# Substitutions in an antibody against an Fe-S cluster protector protein

The target, an Fe-S cluster protector protein from the Terrabacteria group: MARVTCVRCGTENEGLTAPPLGGALGREIVARVCVDCWVAWRDESFRLINHLGLKPADPSDRQRLYVILREYLKLPAAAESPSG

The starting antibody Fv: VH: EVQLQQSGTVLARPGTSVKMSCKASGYTFTDYYIHWVKQRPGQGLEWIGSIEPDDGSTNYKQKFKGKAKLTAVTSASTAYMEVNSLTNEDSAVYYCTRQEGEGILHYWGQGTLVTVSA VL: DIQMTQTTSSLSASLGDRVTIGCRASQDIQGLLNWYQQKPDGAVRLLIYYAFMLDSGVPSRFSGSGSGTHFSLTISNLEQEDIGTYFCHQILQPPSTFGSGTKLEIK

The site spans the target's A18–G23 and L54–A57 loops, its C-terminal tail, and helices bearing R27, W38, R42, F46, I49 and R62. Numbering is sequential along each chain. Antibody residues are marked heavy or light, and all others belong to the target.

Every structure and binding outcome here is a prediction, with no experiment behind it.

## Light G31L

Does light G31L outperform the starting design at binding? Yes, it is predicted to, and it becomes the working design.

This CDR-L1 glycine makes no steady contact, whereas leucine packs against target F46. Light M53 also gains contact with P56, while light Q30 loses its hydrogen bond to R42. A side chain that reaches the aromatic ring probably accounts for the gain.

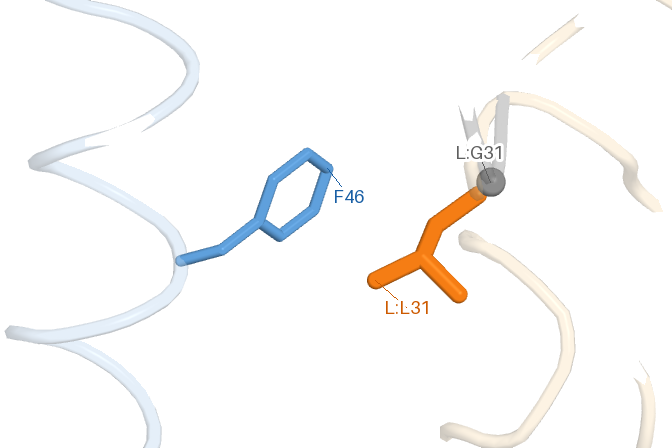
Light G31L beside target F46, with the old residue in gray, the new in orange and the target in blue. Dashes in these pictures mark polar contacts in a single prediction; only those that persist from model to model count as bonds in the text.

## Heavy E102I

Does heavy E102I show enhanced affinity over the working design? No, predicted affinity is greatly diminished.

The CDR-H3 glutamate packs against target W38, hydrogen-bonds to it and forms a salt bridge with R42. Isoleucine can make neither polar interaction, which may be why the mutant has no reliably modelled pose.

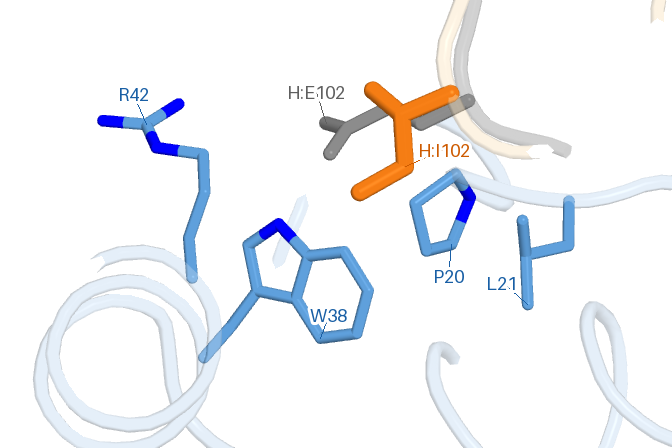
Heavy E102I with target P20, L21, W38 and R42.

## Light D55L

True or false: light D55L would boost affinity for the target. True, computed affinity goes up, and the working design is now light G31L/D55L.

Aspartate and leucine alike only graze target A57 from CDR-L2. Elsewhere, heavy Y32 recovers a hydrogen bond to R62 seen in the starting design. The local contacts do not explain the improvement.

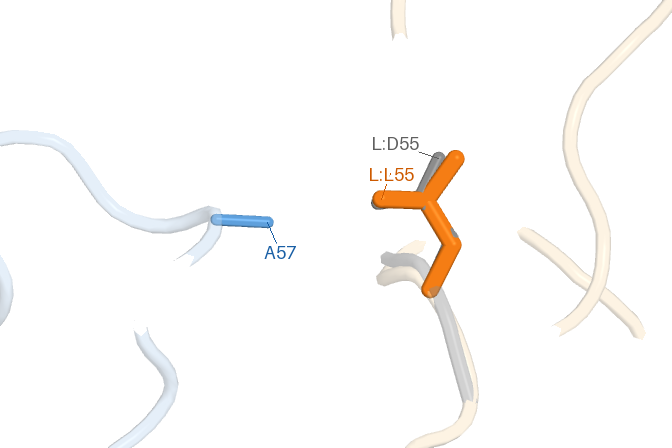
Light D55L near target A57.

## Light L31Q

Which binds more strongly, light L31Q or the working design? Neither; they look equivalent in the prediction, so leucine stays.

Glutamine packs against target F46 as leucine does. Reaching the ring seems to matter more than being strictly hydrophobic.

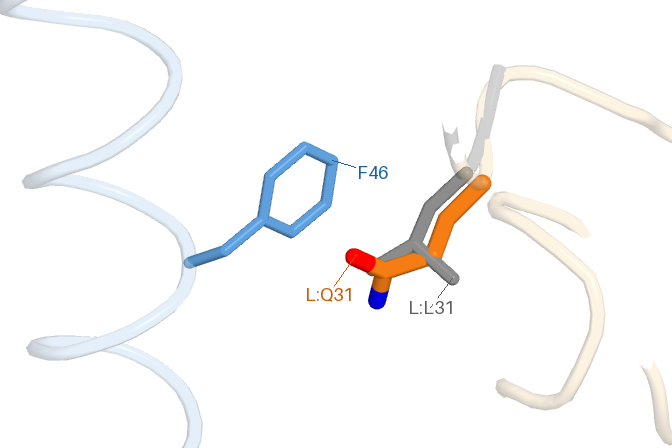
Light L31Q beside target F46.

## Light Y49K

Would light Y49K leave the antibody binding any differently? Yes, it is expected to bind far more weakly.

This framework tyrosine lies against target P56 and A57 and hydrogen-bonds to the A57 backbone. With lysine, no dependable pose emerges. A flexible, charged chain is probably a poor replacement for a flat ring against proline.

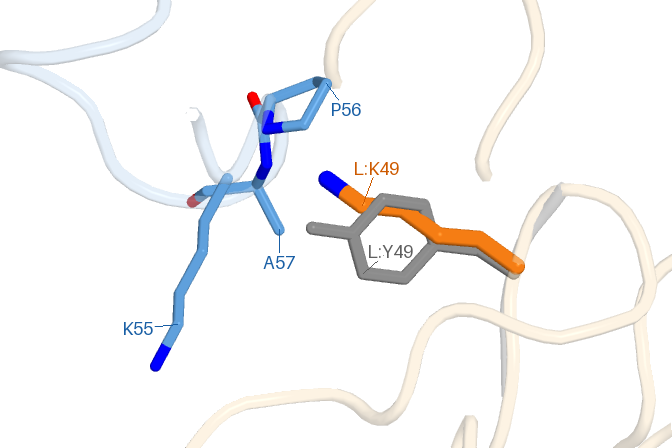
Light Y49K laid onto the earlier pose, with target K55, P56 and A57.

## Heavy Y33N

Does heavy Y33N weaken or strengthen binding? Neither; predicted binding is steady, and tyrosine is retained.

The CDR-H1 tyrosine packs against target P19, L21 and G22 and hydrogen-bonds to the P19 backbone. Asparagine keeps the G22 contact and bonds to the G23 backbone instead. Heavy D31 and heavy E52 lose their hydrogen bonds to G23, but heavy E52 now packs there, and light L32 reaches F46. The rearranged contacts appear to compensate.

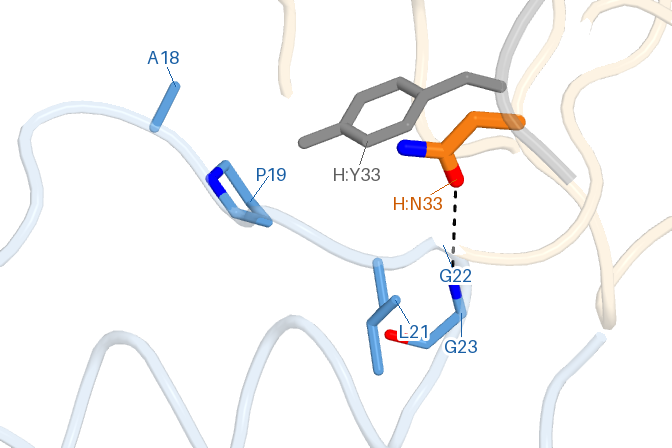
Heavy Y33N with target P19, L21, G22 and G23.

## Light Y49V

Does light Y49V outperform the working design? No, it underperforms badly in the prediction.

Valine is uncharged but short, and has no hydroxyl for the target's A57 backbone. As with lysine, the pose is uncertain. Together these mutants suggest that the P56–A57 surface needs tyrosine's ring, its hydrogen bond, or both.

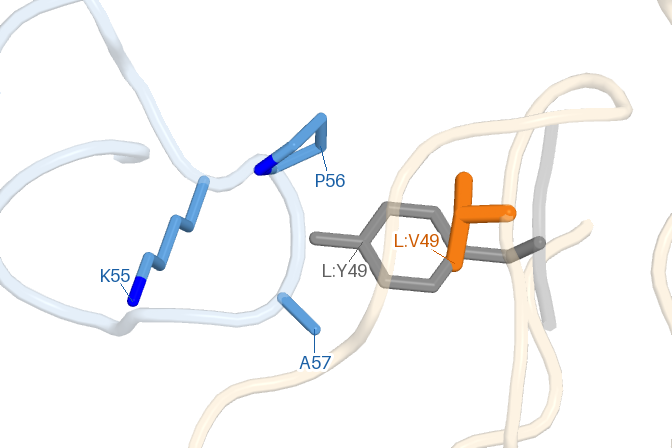
Light Y49V with target K55, P56 and A57.

## Heavy E102R

Is affinity enhanced by heavy E102R? No, computed affinity drops sharply.

Arginine puts a positive charge where glutamate paired with target R42, and no convincing pose results. Repulsion may contribute, but neutral isoleucine also fares badly, so losing glutamate's interactions with W38 and R42 is the likelier shared cause.

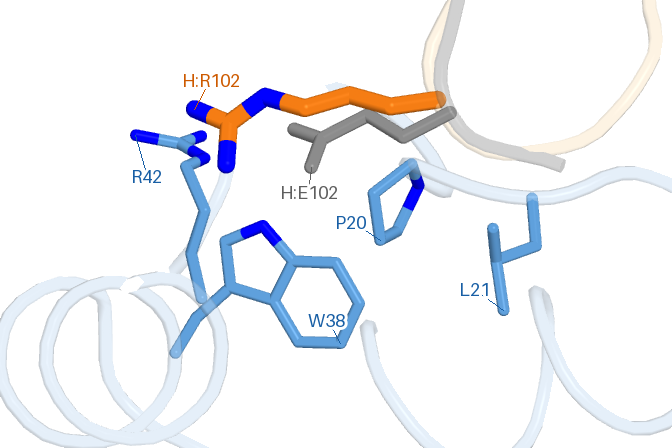
Heavy E102R laid onto the earlier pose, with target W38 and R42.

## Heavy T30K

True or false: heavy T30K would boost affinity. False; predicted affinity stays level, and threonine remains.

Both residues merely brush target G23 from CDR-H1. At this edge of the interface, the added charge finds no partner.

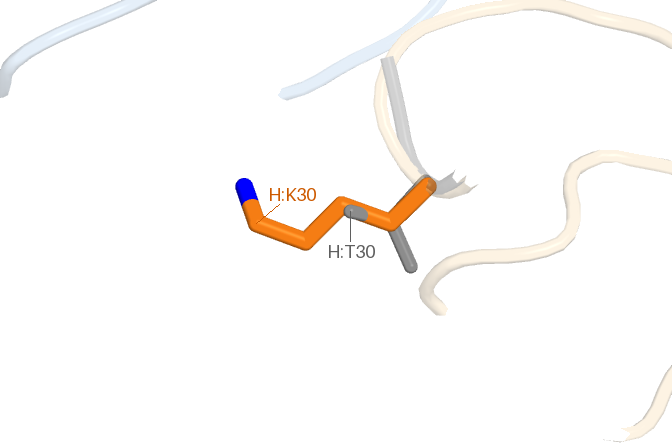
Heavy T30K, with no target residue close enough to be drawn.

## Heavy E102G

Which ranks higher for binding, heavy E102G or the working design? The working design is predicted to bind far more strongly.

Glycine removes the side chain that engages target W38 and R42, and the pose is again unresolved. Crowding cannot explain this loss, which strengthens the inference that the glutamate itself is needed.

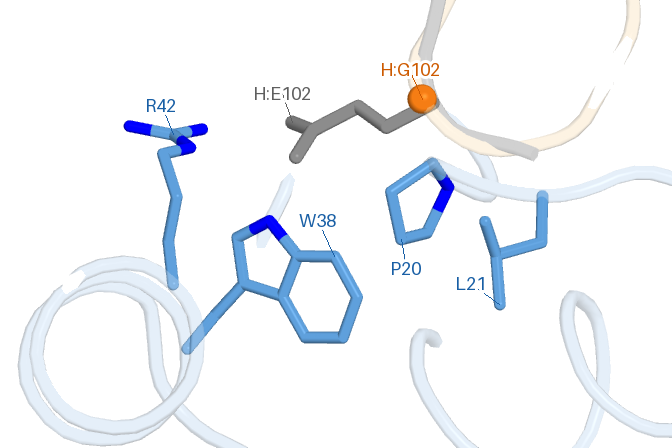
Heavy E102G laid onto the earlier pose, with target W38 and R42.

## Light M53D

Would light M53D change how well the antibody binds? Yes, modelled binding is much weaker.

The CDR-L2 methionine rests against target I49 and P56, while the aspartate mutant cannot be placed with confidence. A short carboxylate would probably give up that packing and pay to shed water beside a nonpolar surface.

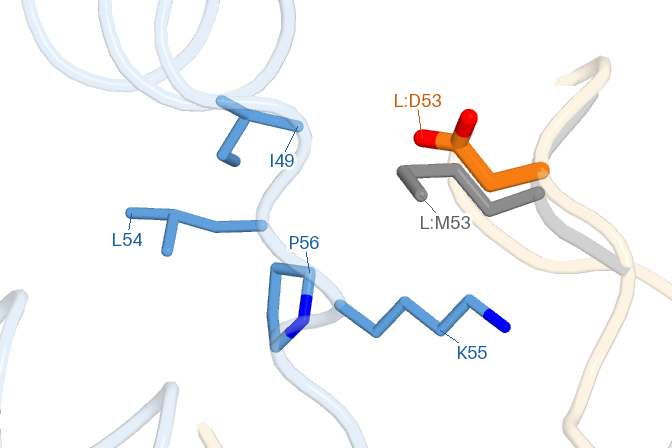
Light M53D laid onto the earlier pose, with target I49, L54, K55 and P56.

## Heavy Y33R

Does heavy Y33R weaken or strengthen binding? Neither, by prediction, so the substitution is not kept.

Arginine preserves tyrosine's G22 contact and its hydrogen bond to the target's P19 backbone, and adds one to the L21 backbone. It gives up packing against P19 and L21. Meanwhile, heavy D55 gains a salt bridge with R27 as heavy E52 loses one. Exposed backbone seems to accept quite different partners.

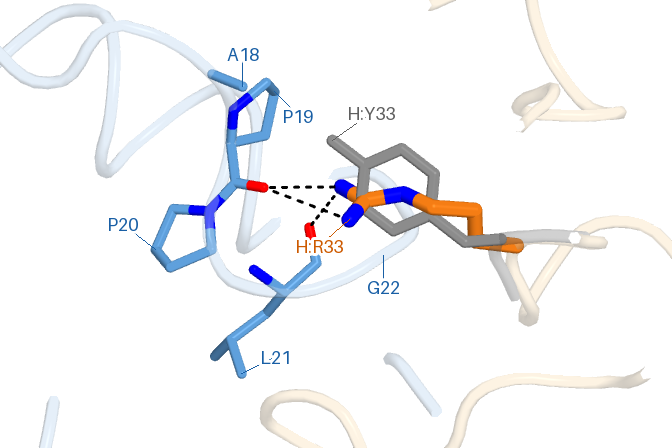
Heavy Y33R with target P19, P20, L21 and G22.

## Heavy D54E

Does heavy D54E outperform the working design? No, they are predicted to perform alike, and aspartate stays.

The longer glutamate still packs against target R27 from CDR-H2, but loses aspartate's salt bridge. That pairing appears dispensable, perhaps because heavy E52 also engages R27.

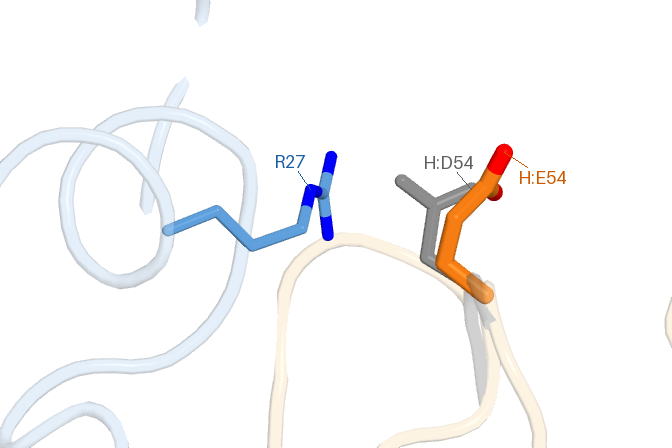
Heavy D54E beside target R27.

## Light L92I

Does light L92I show enhanced affinity? No, computed affinity is comparable, and leucine is retained.

Either isomer makes only glancing contact with target R42 from CDR-L3, so moving the branch point changes little.

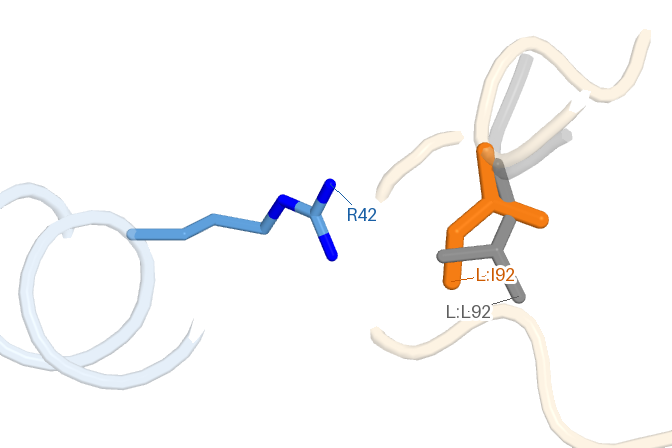
Light L92I near target R42.

## Heavy E100N

True or false: heavy E100N would boost affinity. False; predicted affinity falls steeply.

This CDR-H3 glutamate packs against target R62 and forms a salt bridge with it. In the mutant, the pose shifts and asparagine lies against K74 instead. Hydrogen bonds from heavy D31 to G84, heavy Y32 to R62 and heavy E52 to G23 disappear. The negative charge plausibly anchors the pose, especially with the positive heavy R98 also close to R62.

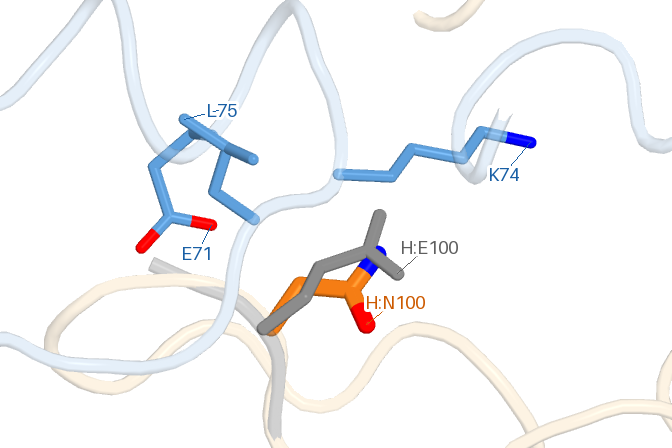
Heavy E100N with the old binder laid onto the new pose, beside target E71, K74 and L75.

## Light Y50T

Which binds more strongly, light Y50T or the working design? The working design, by a wide predicted margin.

The CDR-L2 tyrosine packs against both target F46 and P56. Threonine is probably too small to span them, and the mutant has no trustworthy pose.

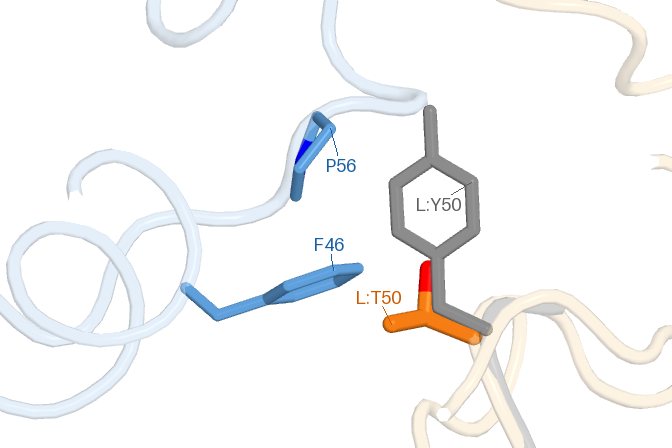
Light Y50T laid onto the earlier pose, with target F46 and P56.

## Heavy Y33S

Would heavy Y33S leave binding any different? No, it is expected to be essentially unchanged, so tyrosine stays.

Serine loses tyrosine's hold on target P19 and only skims L21 and G22. Heavy E52 now packs against P19, heavy N59 against A18 and light L32 against F46, while some contacts with R27 and G84 lapse. As with asparagine and arginine, other residues seem to make up the difference.

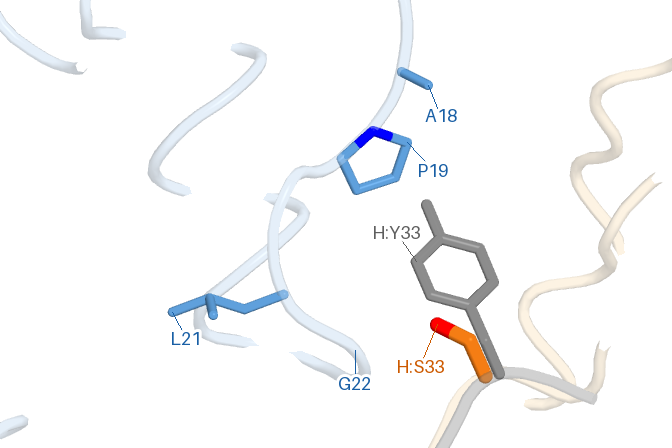
Heavy Y33S with target A18, P19, L21 and G22.

## What the target wants

The best design is light G31L/D55L, predicted to bind far better than the start and modelled with a confident interface: VH: EVQLQQSGTVLARPGTSVKMSCKASGYTFTDYYIHWVKQRPGQGLEWIGSIEPDDGSTNYKQKFKGKAKLTAVTSASTAYMEVNSLTNEDSAVYYCTRQEGEGILHYWGQGTLVTVSA VL: DIQMTQTTSSLSASLGDRVTIGCRASQDIQLLLNWYQQKPDGAVRLLIYYAFMLLSGVPSRFSGSGSGTHFSLTISNLEQEDIGTYFCHQILQPPSTFGSGTKLEIK

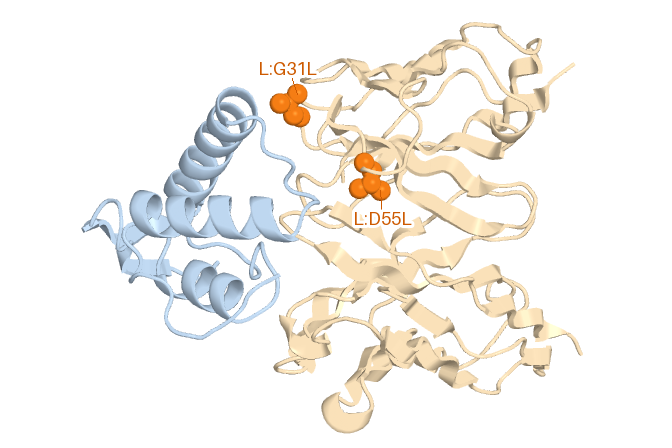
The final complex, with the target in pale blue, the binder in pale orange and light G31L/D55L as orange spheres.

The predictions favor two glutamates in CDR-H3: heavy E100 facing target R62, and heavy E102 facing W38 and R42. They also favor broad light-chain packing over F46, I49, P56 and A57, supplied by light Y49, light Y50 and the nonpolar light M53.

Light position 31 benefits from a side chain that reaches F46, whether leucine or glutamine. Leucine is preferred to aspartate at light 55, for reasons that remain unclear. Heavy 33 accepts varied side chains, and heavy 30, heavy 54 and light 92 each tolerate the substitution tried.

The computed outcomes argue against removing either CDR-H3 charge, replacing light Y49 or light Y50 with small or nonaromatic residues, or putting an acid against the target's I49–P56 patch.